# Fitting a three-helix face: a minibinder on a nucleotidyltransferase domain

The target surface covered here is mostly helical. One helix offers leucines and large aromatic rings, a loop follows it, and the next helix mixes greasy residues with several positive charges. A binder therefore meets two kinds of ground: oily patches that favor nonpolar side chains, and basic patches that favor acidic ones.

The target is the polymerase beta nucleotidyltransferase domain-containing protein from Candidatus Nomurabacteria. All structures and outcomes below are computed by a structure prediction model; no experiment has tested them.

Target sequence: MITFDQTQKKALIELANKYELKLVILFGSQVSGRIHQESDFDVAYFSEKELSLEEESGFMYGLMPILKIRDERLVNIVDMKTAGPLMLYSVTSKGRVLFERKPSFFLSLKLYAWKVFVDTQSFRDNYFRIVKKRIQAM

Starting binder, a minibinder of 89 residues: DDDDDEKEFEKEQLYAFLEIFEEALESGLSPKKIKEIFKENGGDRAEDFFDHLFHHDSDDVIEAFSDLFPEADWILELFGKNKGKFFLN

Predicted structure:
Amino acid sequence: MITFDQTQKKALIELANKYELKLVILFGSQVSGRIHQESDFDVAYFSEKELSLEEESGFMYGLMPILKIRDERLVNIVDMKTAGPLMLYSVTSKGRVLFERKPSFFLSLKLYAWKVFVDTQSFRDNYFRIVKKRIQAM
Amino acid sequence: DDDDDEKEFEKEQLYAFLEIFEEALESGLSPKKIKEIFKENGGDRAEDFFDHLFHHDSDDVIEAFSDLFPEADWILELFGKNKGKFFLN
Repeated sequence: MITFDQTQKKALIELANKYELKLVILFGSQVSGRIHQESDFDVAYFSEKELSLEEESGFMYGLMPILKIRDERLVNIVDMKTAGPLMLYSVTSKGRVLFERKPSFFLSLKLYAWKVFVDTQSFRDNYFRIVKKRIQAM
Repeated sequence: DDDDDEKEFEKEQLYAFLEIFEEALESGLSPKKIKEIFKENGGDRAEDFFDHLFHHDSDDVIEAFSDLFPEADWILELFGKNKGKFFLN
């Protein structure tokens, strides 16, 4: 379980302000408690404006010392503005907020993700059934 | 069994919704703000679920809600429901 001291919290706020981020979420293995030395750091962000590739890289490299990550190959950055419904639901249902600009934003996003997940259930069930049949026929 | 699978999924979605609602109650946001967030972001389904819970006269549902979320009696009042009124006959 990751906890931040005051210096790390301040650095994260400054980084989020630099890139005009509304939300930074840690998710995946680092939240589930199944951590290995080589476990990936899955970080989702929600920005005011879409970040360029250069800006996203700058965010990642700024985040690494805050999370004490030495190897960039272990860092996965997800842009929530472009994430699909399954990723959106996974991040919001299992993720831990590292930074939130307004206190209700993550809650709002969780509800939206829930609505989309509920609304698409029959489509997802049909999709998985089709994929399952194709794999079994191989 | 296919009906059971659909029911299980609906139960899981219901529990996920109630967990989000519990988080909202613990957030420090005003009751009015919480309703606005749920309406704007949960869409018609979440709004209908909320309104169905509090606009239909099932004393058992209202009592169960009060037992599960004792700190949320204010939302019953917002929808014109009062736990005591249903036991004063």

On the target, the first helix of the site includes Leu107, Leu111, Trp114 and Phe117. The loop runs through Phe123 and Asn126, and the second helix carries Phe128, Val131, Lys132 and Arg134. The starting binder has no reliable predicted placement on this surface, so its first contacts cannot be described. It is the first reference, and each step is compared with the reference of the moment.

## Binder helices 1 and 2 and the loops

Step 1. What happens when binder helix 2 takes p.Phe38Tyr, which keeps the ring and adds a hydroxyl? The old contacts of Phe38 are unknown.

Prediction: the variant is expected to be a weaker binder, and the reference stays. Tyr38 has no reliable placement either, so the contacts do not explain the result.

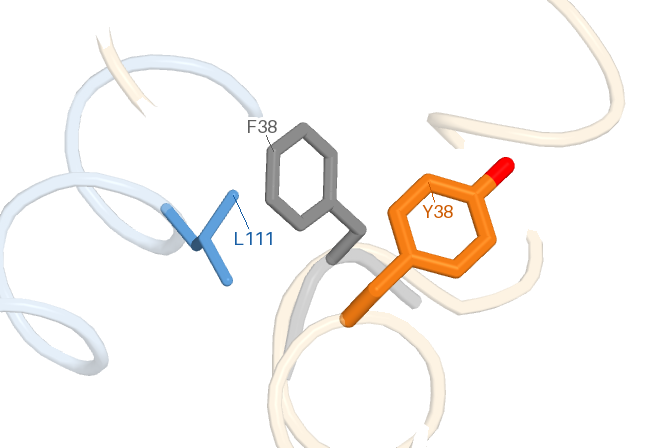
Close-up of p.Phe38Tyr, with the old binder laid onto the new pose: old side chain gray, new one orange, target residue Leu111 blue. In every panel, a dashed line is a polar contact in that particular model; only those that persist from model to model count as bonds in the text.

Step 2. Does p.Gln13Met, in binder helix 1, suit this surface? It trades a polar amide for a flexible, nonpolar chain; what Gln13 touched is again unknown.

Prediction: the substitution is expected to help, and it becomes part of the reference. Met13 now packs against the target's Tyr89, Phe117 and Val118, while its backbone hydrogen-bonds to the target's Trp114. A nonpolar side chain probably suits these largely nonpolar neighbors better than an amide does.

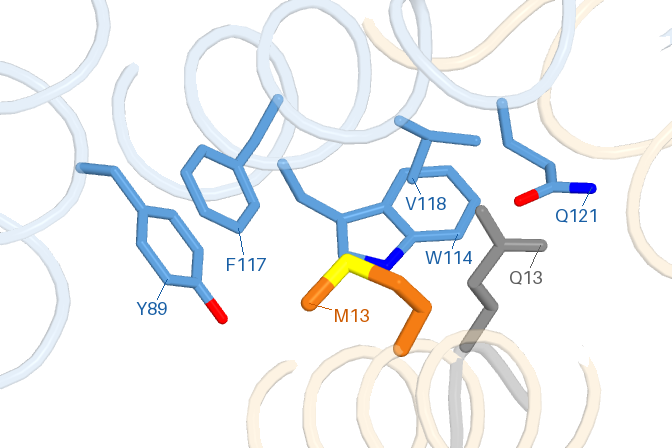
Close-up of p.Gln13Met with target residues Tyr89, Trp114, Phe117, Val118 and Gln121.

Step 3. What does p.His56Phe do in a binder loop, where His56 has no lasting contact with the target?

Prediction: predicted affinity is practically unchanged, so the reference is kept. Phe56 finds no lasting target contact either, which fits the flat result.

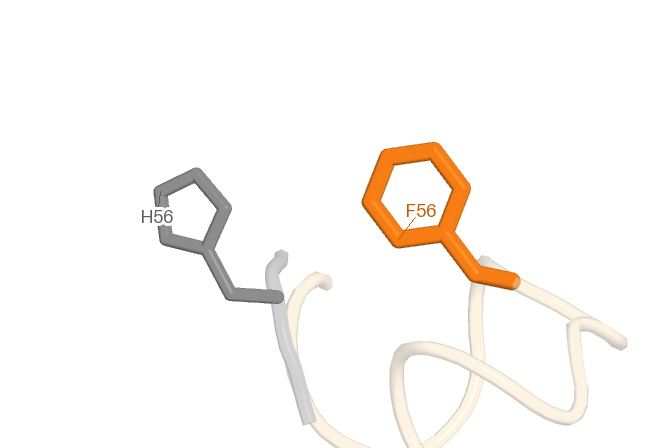
Close-up of p.His56Phe, with the old binder laid onto the new pose; no target residue is close enough to be drawn.

Step 4. Can the loop after binder helix 1 accept p.Leu29Asn? Leu29 makes only slight contact with the target's Ser104 and Leu107.

Prediction: the variant comes out far behind, and the reference stands. The model no longer places the binder reliably, so no new contacts can be read. Losing a nonpolar side chain near Leu107 may contribute, though such a light contact hardly accounts for so large a drop.

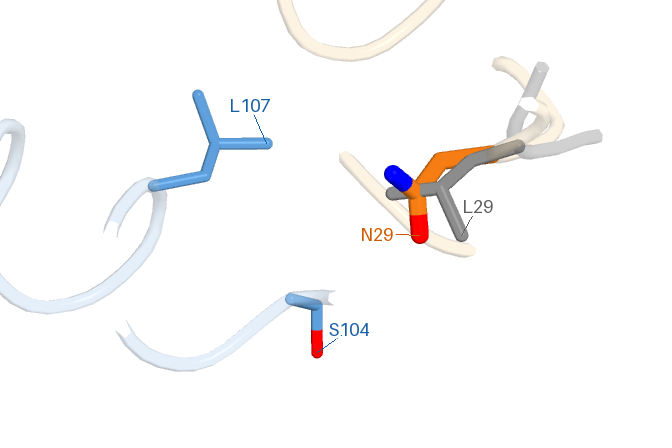
Close-up of p.Leu29Asn, with the variant laid onto the earlier design's pose, and target residues Ser104 and Leu107.

## The target's first helix

Step 5. What if three substitutions arrive together: p.Phe9Ser in helix 1, with p.Ala46Gln and p.His52Tyr in helix 3? In the reference, Phe9 packs on the target's Phe117 and Gln121, Ala46 grazes Trp114, and His52 has no lasting contact.

Prediction: the trio is expected to be a much weaker binder, so none of it is carried forward. A dependable pose is lost. Serine cannot replace the aromatic surface of Phe9, a plausible part of the damage, but the three effects cannot be separated.

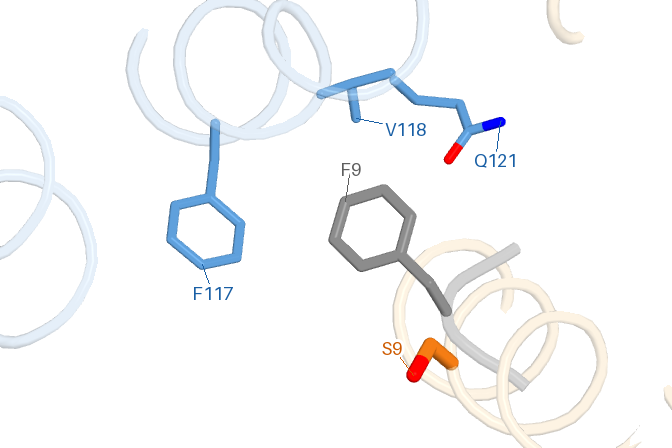
Close-up of p.Phe9Ser, with the variant laid onto the earlier design's pose, and target residues Phe117, Val118 and Gln121.

Step 6. How does the interface respond to p.Glu10Tyr, p.Asn41Tyr and p.Arg45Gln at once? Glu10, in helix 1, has no lasting contact. Asn41, in helix 2, packs on the target's Ser108 and Leu111, and Arg45, in helix 3, lies against Val118.

Prediction: predicted affinity is much lower, and the reference is unchanged. With no trustworthy placement, the new contacts are unknown. Tyrosine is far bulkier than asparagine and may not fit at position 41, but the other two changes could matter as much.

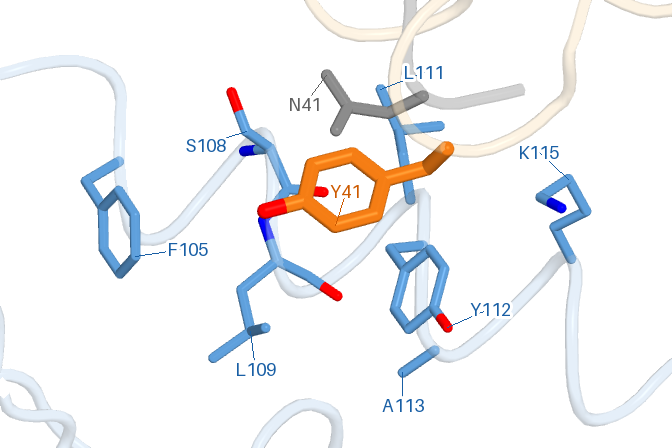
Close-up of p.Asn41Tyr, with the variant laid onto the earlier design's pose, and target residues Phe105, Ser108, Leu109, Leu111, Tyr112, Ala113 and Lys115.

Step 7. Is there room for p.Ala24Lys near the end of binder helix 1? The small Ala24 packs on the target's Leu107.

Prediction: the substitution is expected to hurt badly, and Ala24 remains. The variant has no settled pose. The long lysine chain is probably too large for a place that alanine fills.

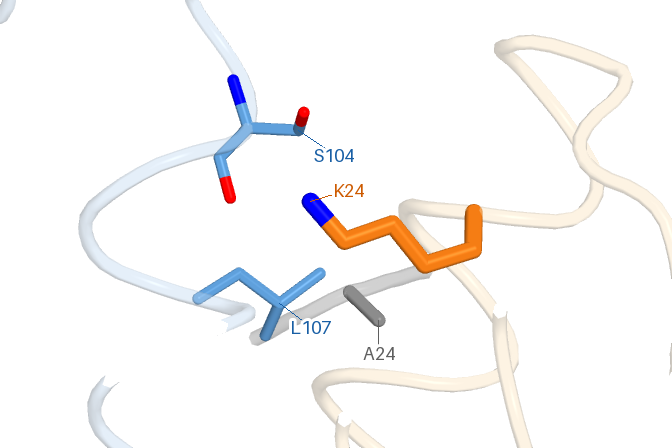
Close-up of p.Ala24Lys, with the variant laid onto the earlier design's pose, and target residues Ser104 and Leu107.

Step 8. What do p.Glu23Ala, p.Ile37Thr and p.Arg45Lys do together? Glu23, in helix 1, forms a salt bridge with the target's Lys110; Ile37, in helix 2, packs on Ser108; Arg45, in helix 3, packs on Val118.

Prediction: this variant is predicted to bind far worse, leaving the reference as it was. The model cannot settle on a pose. Alanine has no charge to pair with Lys110, which may be one cause, but the grouping hides each substitution's share.

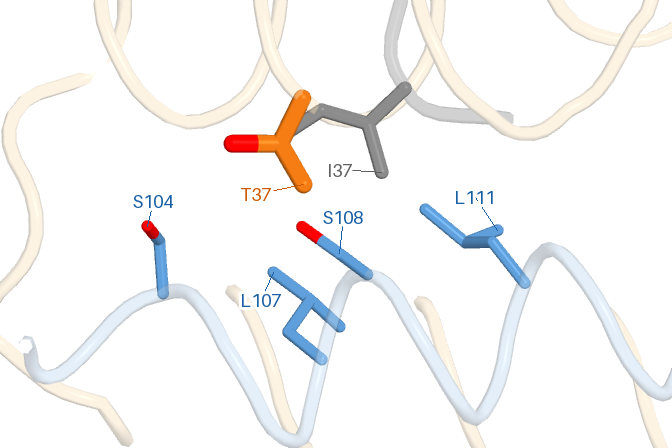
Close-up of p.Ile37Thr with target residues Ser104, Leu107, Ser108 and Leu111.

Step 9. If lysine's charge is set aside, does the nonpolar p.Ala24Leu suit the same spot beside the target's Leu107?

Prediction: it comes out far behind the reference, which keeps Ala24. Confidence in the pose disappears here too. Since leucine and lysine are both larger than alanine and both fare badly, size is the likelier problem than charge.

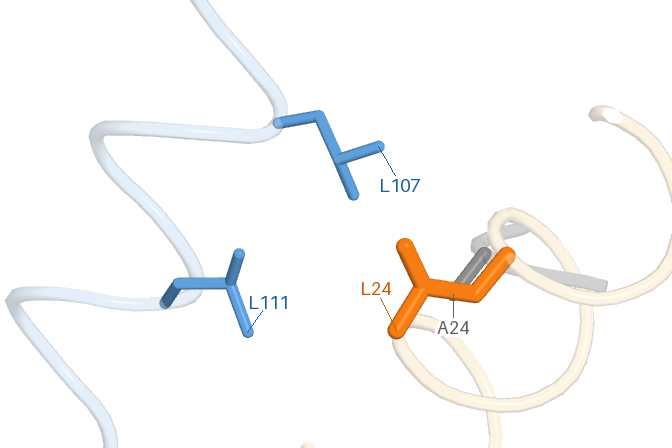
Close-up of p.Ala24Leu with target residues Leu107 and Leu111.

Step 10. Can p.Phe38Leu stand in for the aromatic ring in helix 2? In the current reference, Phe38 packs on the target's Leu111.

Prediction: a much weaker binder is expected, and Phe38 stays. No reliable contacts remain to inspect. Leucine is nonpolar but lacks the ring, while the tyrosine of step 1 has the ring plus a polar group; the position may need a ring that is wholly nonpolar.

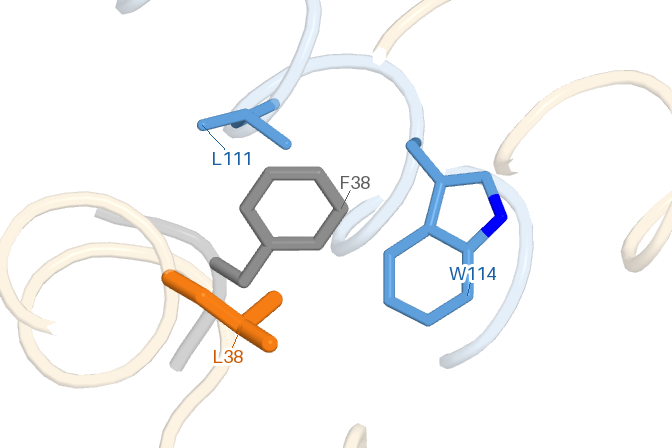
Close-up of p.Phe38Leu with target residues Leu111 and Trp114.

## Binder helix 5, then helices 1 to 3

Step 11. What follows from p.Lys85Phe in helix 5, close to the binder's end, where Lys85 has no lasting target contact?

Prediction: the variant comes out ahead and becomes the new reference. Yet Phe85 has no lasting target contact either, so the interface does not explain the gain.

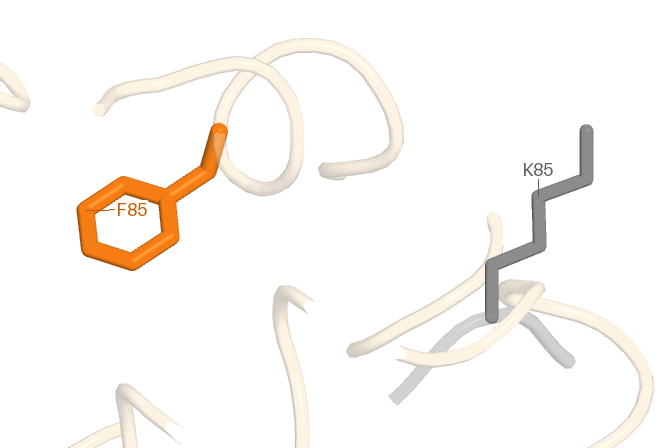
Close-up of p.Lys85Phe, with the old binder laid onto the new pose; no target residue is close enough to be drawn.

Step 12. Would more aromatic rings serve the interface, through p.Met13Phe, p.Ala24Phe and p.Asn41Phe? Met13 packs on the target's Tyr89, Phe117 and Val118, and its backbone hydrogen-bonds to Trp114. Ala24 packs on Leu107, and Asn41 on Ser108, Leu111 and Tyr112.

Prediction: predicted affinity is far lower, and all three old residues stay. The pose is no longer dependable. Crowding at position 24 would agree with steps 7 and 9, but the trio does not show which ring does the harm.

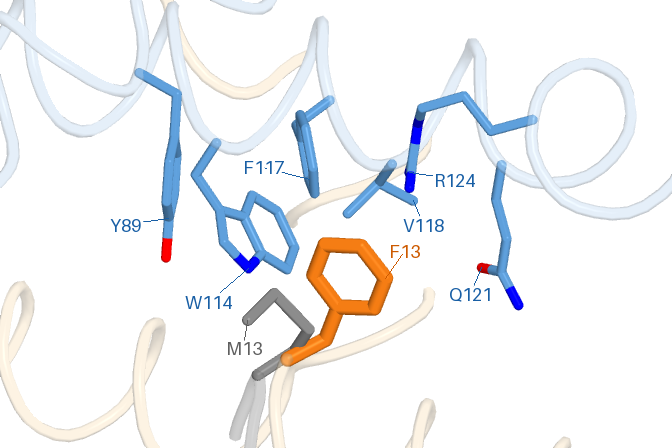
Close-up of p.Met13Phe with target residues Tyr89, Trp114, Phe117, Val118, Gln121 and Arg124.

Step 13. What does reversing a charge do, through p.Asp48Lys in helix 3? Asp48 has no lasting contact with the target.

Prediction: the substitution is expected to hurt, so Asp48 is kept. Lys48 gains no lasting contact, and three others vanish: binder Phe17 with target Leu111, Ile20 with Trp114, and Arg45 with Val118. A positive charge may sit poorly against a target surface rich in lysine and arginine.

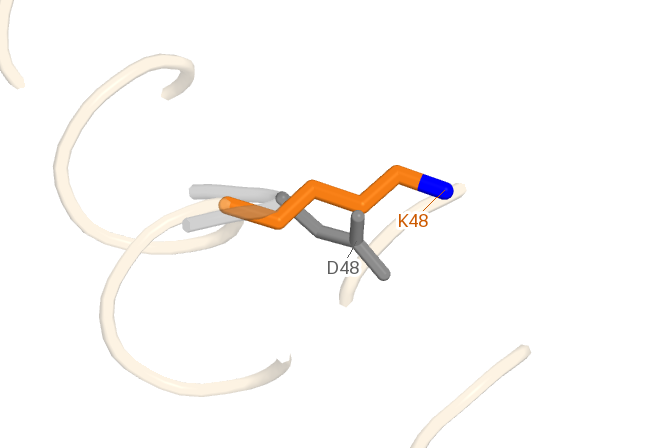
Close-up of p.Asp48Lys; no target residue is close enough to be drawn.

Step 14. Does helix 2 accept p.Asn41Leu, tried alone, where Asn41 packs on the target's Ser108, Leu111 and Tyr112?

Prediction: the variant is predicted to bind much worse, and Asn41 stays. Its placement is unreliable. Leucine is close to asparagine in size, so the lost polarity is a likely cause; the larger rings of steps 6 and 12 did not serve either, though they came in company.

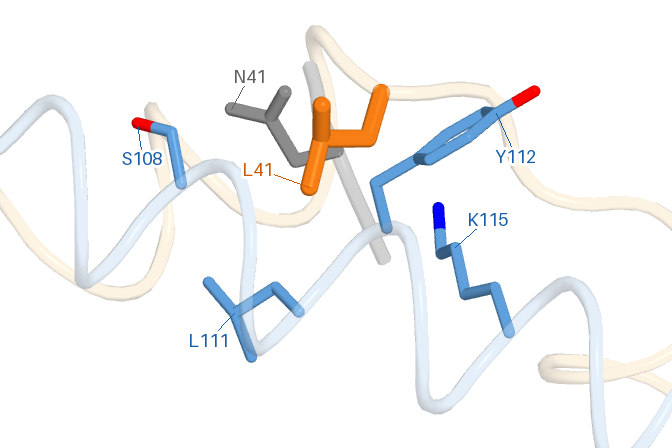
Close-up of p.Asn41Leu with target residues Ser108, Leu111, Tyr112 and Lys115.

## Binder helices 1, 3 and 4

Step 15. How do p.Asp2Leu and p.Glu6Gln in helix 1 combine with p.His52Leu in helix 3? None of the three old residues has a lasting target contact.

Prediction: the trio comes out far ahead, and all three substitutions enter the reference. Leu52 packs on the target's Val131 and Lys132, Gln6 lightly meets Ser122 and Phe123, and Leu2 still touches nothing lastingly. Elsewhere, binder Glu10 hydrogen-bonds to the backbone of target Arg124, Leu14 packs on Tyr127, and Phe17 on Phe128. Nonpolar contact between Leu52 and Val131 may help, but the gain belongs to the group.

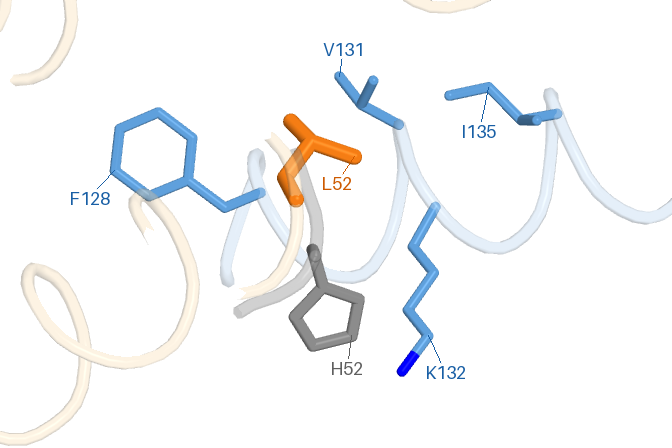
Close-up of p.His52Leu, with the old binder laid onto the new pose, and target residues Phe128, Val131, Lys132 and Ile135.

Step 16. Does shortening an acid matter, as in p.Glu63Asp of helix 4? Glu63 packs on the target's Met138.

Prediction: the two designs are expected to bind about equally well, and the reference keeps Glu63. Asp63 still packs on Met138, and the charge is the same, which fits the even result.

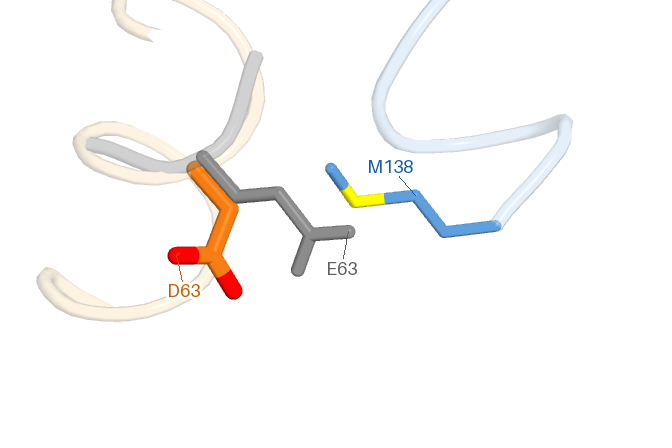
Close-up of p.Glu63Asp with target residue Met138.

Step 17. What comes of p.Phe49Leu in helix 3 with p.Ala64Asp and p.Leu68Val in helix 4? Phe49 packs on the target's Phe128, Ala64 on Arg134 and Ile135, and Leu68 on Ile130 and Val131.

Prediction: the combination is expected to be a weaker binder, so the reference stands. Leu49 reaches Phe128 and Val131, Asp64 gains a salt bridge with Arg134, and Val68 touches Tyr127 instead of its old partners. Binder Glu10 shifts toward target Asp125 and Asn126. Contacts from binder Phe17 to Phe128, Arg45 to Trp114 and Asp48 to Asn126 are lost. The new salt bridge may simply not repay those losses.

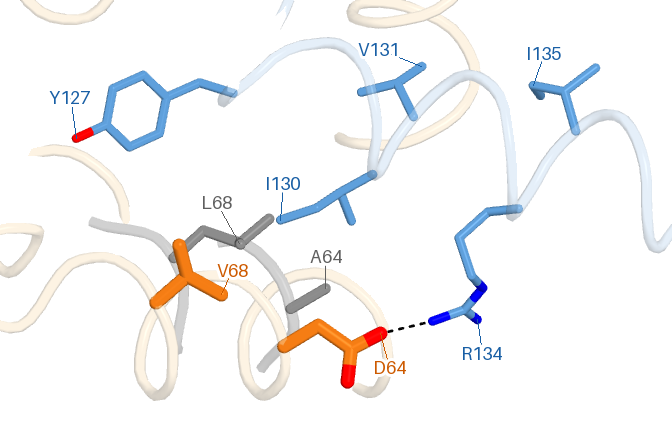
Close-up of p.Ala64Asp and p.Leu68Val with target residues Tyr127, Ile130, Val131, Arg134 and Ile135.

The best design overall is the reference set at step 15. It carries p.Asp2Leu, p.Glu6Gln, p.Gln13Met, p.His52Leu and p.Lys85Phe, and is predicted to bind far better than the start, with a confident modelled interface.

Final binder: DLDDDQKEFEKEMLYAFLEIFEEALESGLSPKKIKEIFKENGGDRAEDFFDLLFHHDSDDVIEAFSDLFPEADWILELFGKNKGFFFLN

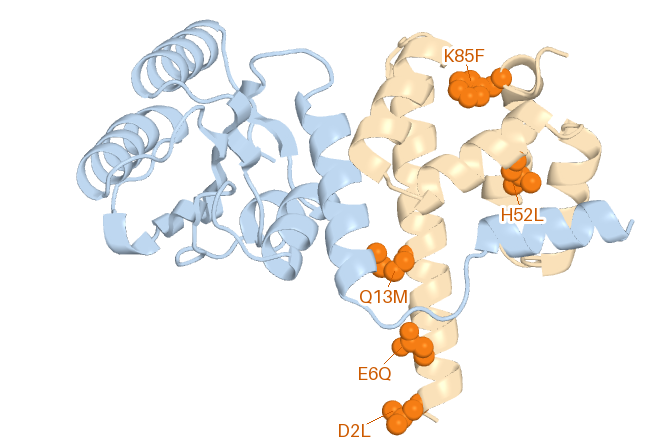
The whole final complex, target pale blue and binder pale orange, with the side chains that differ from the start as orange spheres.

## What this target wants from a binder

Along the target's first helix, the predictions favor nonpolar side chains that match their sites closely. Met13 suits the patch of Tyr89, Phe117 and Val118 better than glutamine. Phe38 against Leu111 does better than tyrosine or leucine. Position 24, beside Leu107, favors alanine, and larger residues are best avoided. Leu29 is preferred to asparagine, though its light contact does not say why. Asn41 is the polar exception, favored over leucine when tested alone.

On the second helix, the predictions favor a mixture. Leu52 lies on Val131 and Lys132, while Phe49, Phe65 and Leu68 cover nonpolar surface around Phe128 and Val131. Acids answer the positive charges: in the final model Asp48 pairs with Arg129, Asp51 with Lys132 and Asp67 with Arg134, as Glu23 does with Lys110 on the first helix. Placing a lysine at position 48 is disfavored.

Some lessons stay open. Phe9, Glu23, Ile37, Arg45, Phe49, Ala64 and Leu68 were changed only in groups, so their separate worth is unproven, as is that of Leu2, Gln6 and Leu52. The gain from Phe85 has no visible cause at the interface. An added salt bridge, as at position 64, is no assurance of a better prediction when other contacts are lost with it.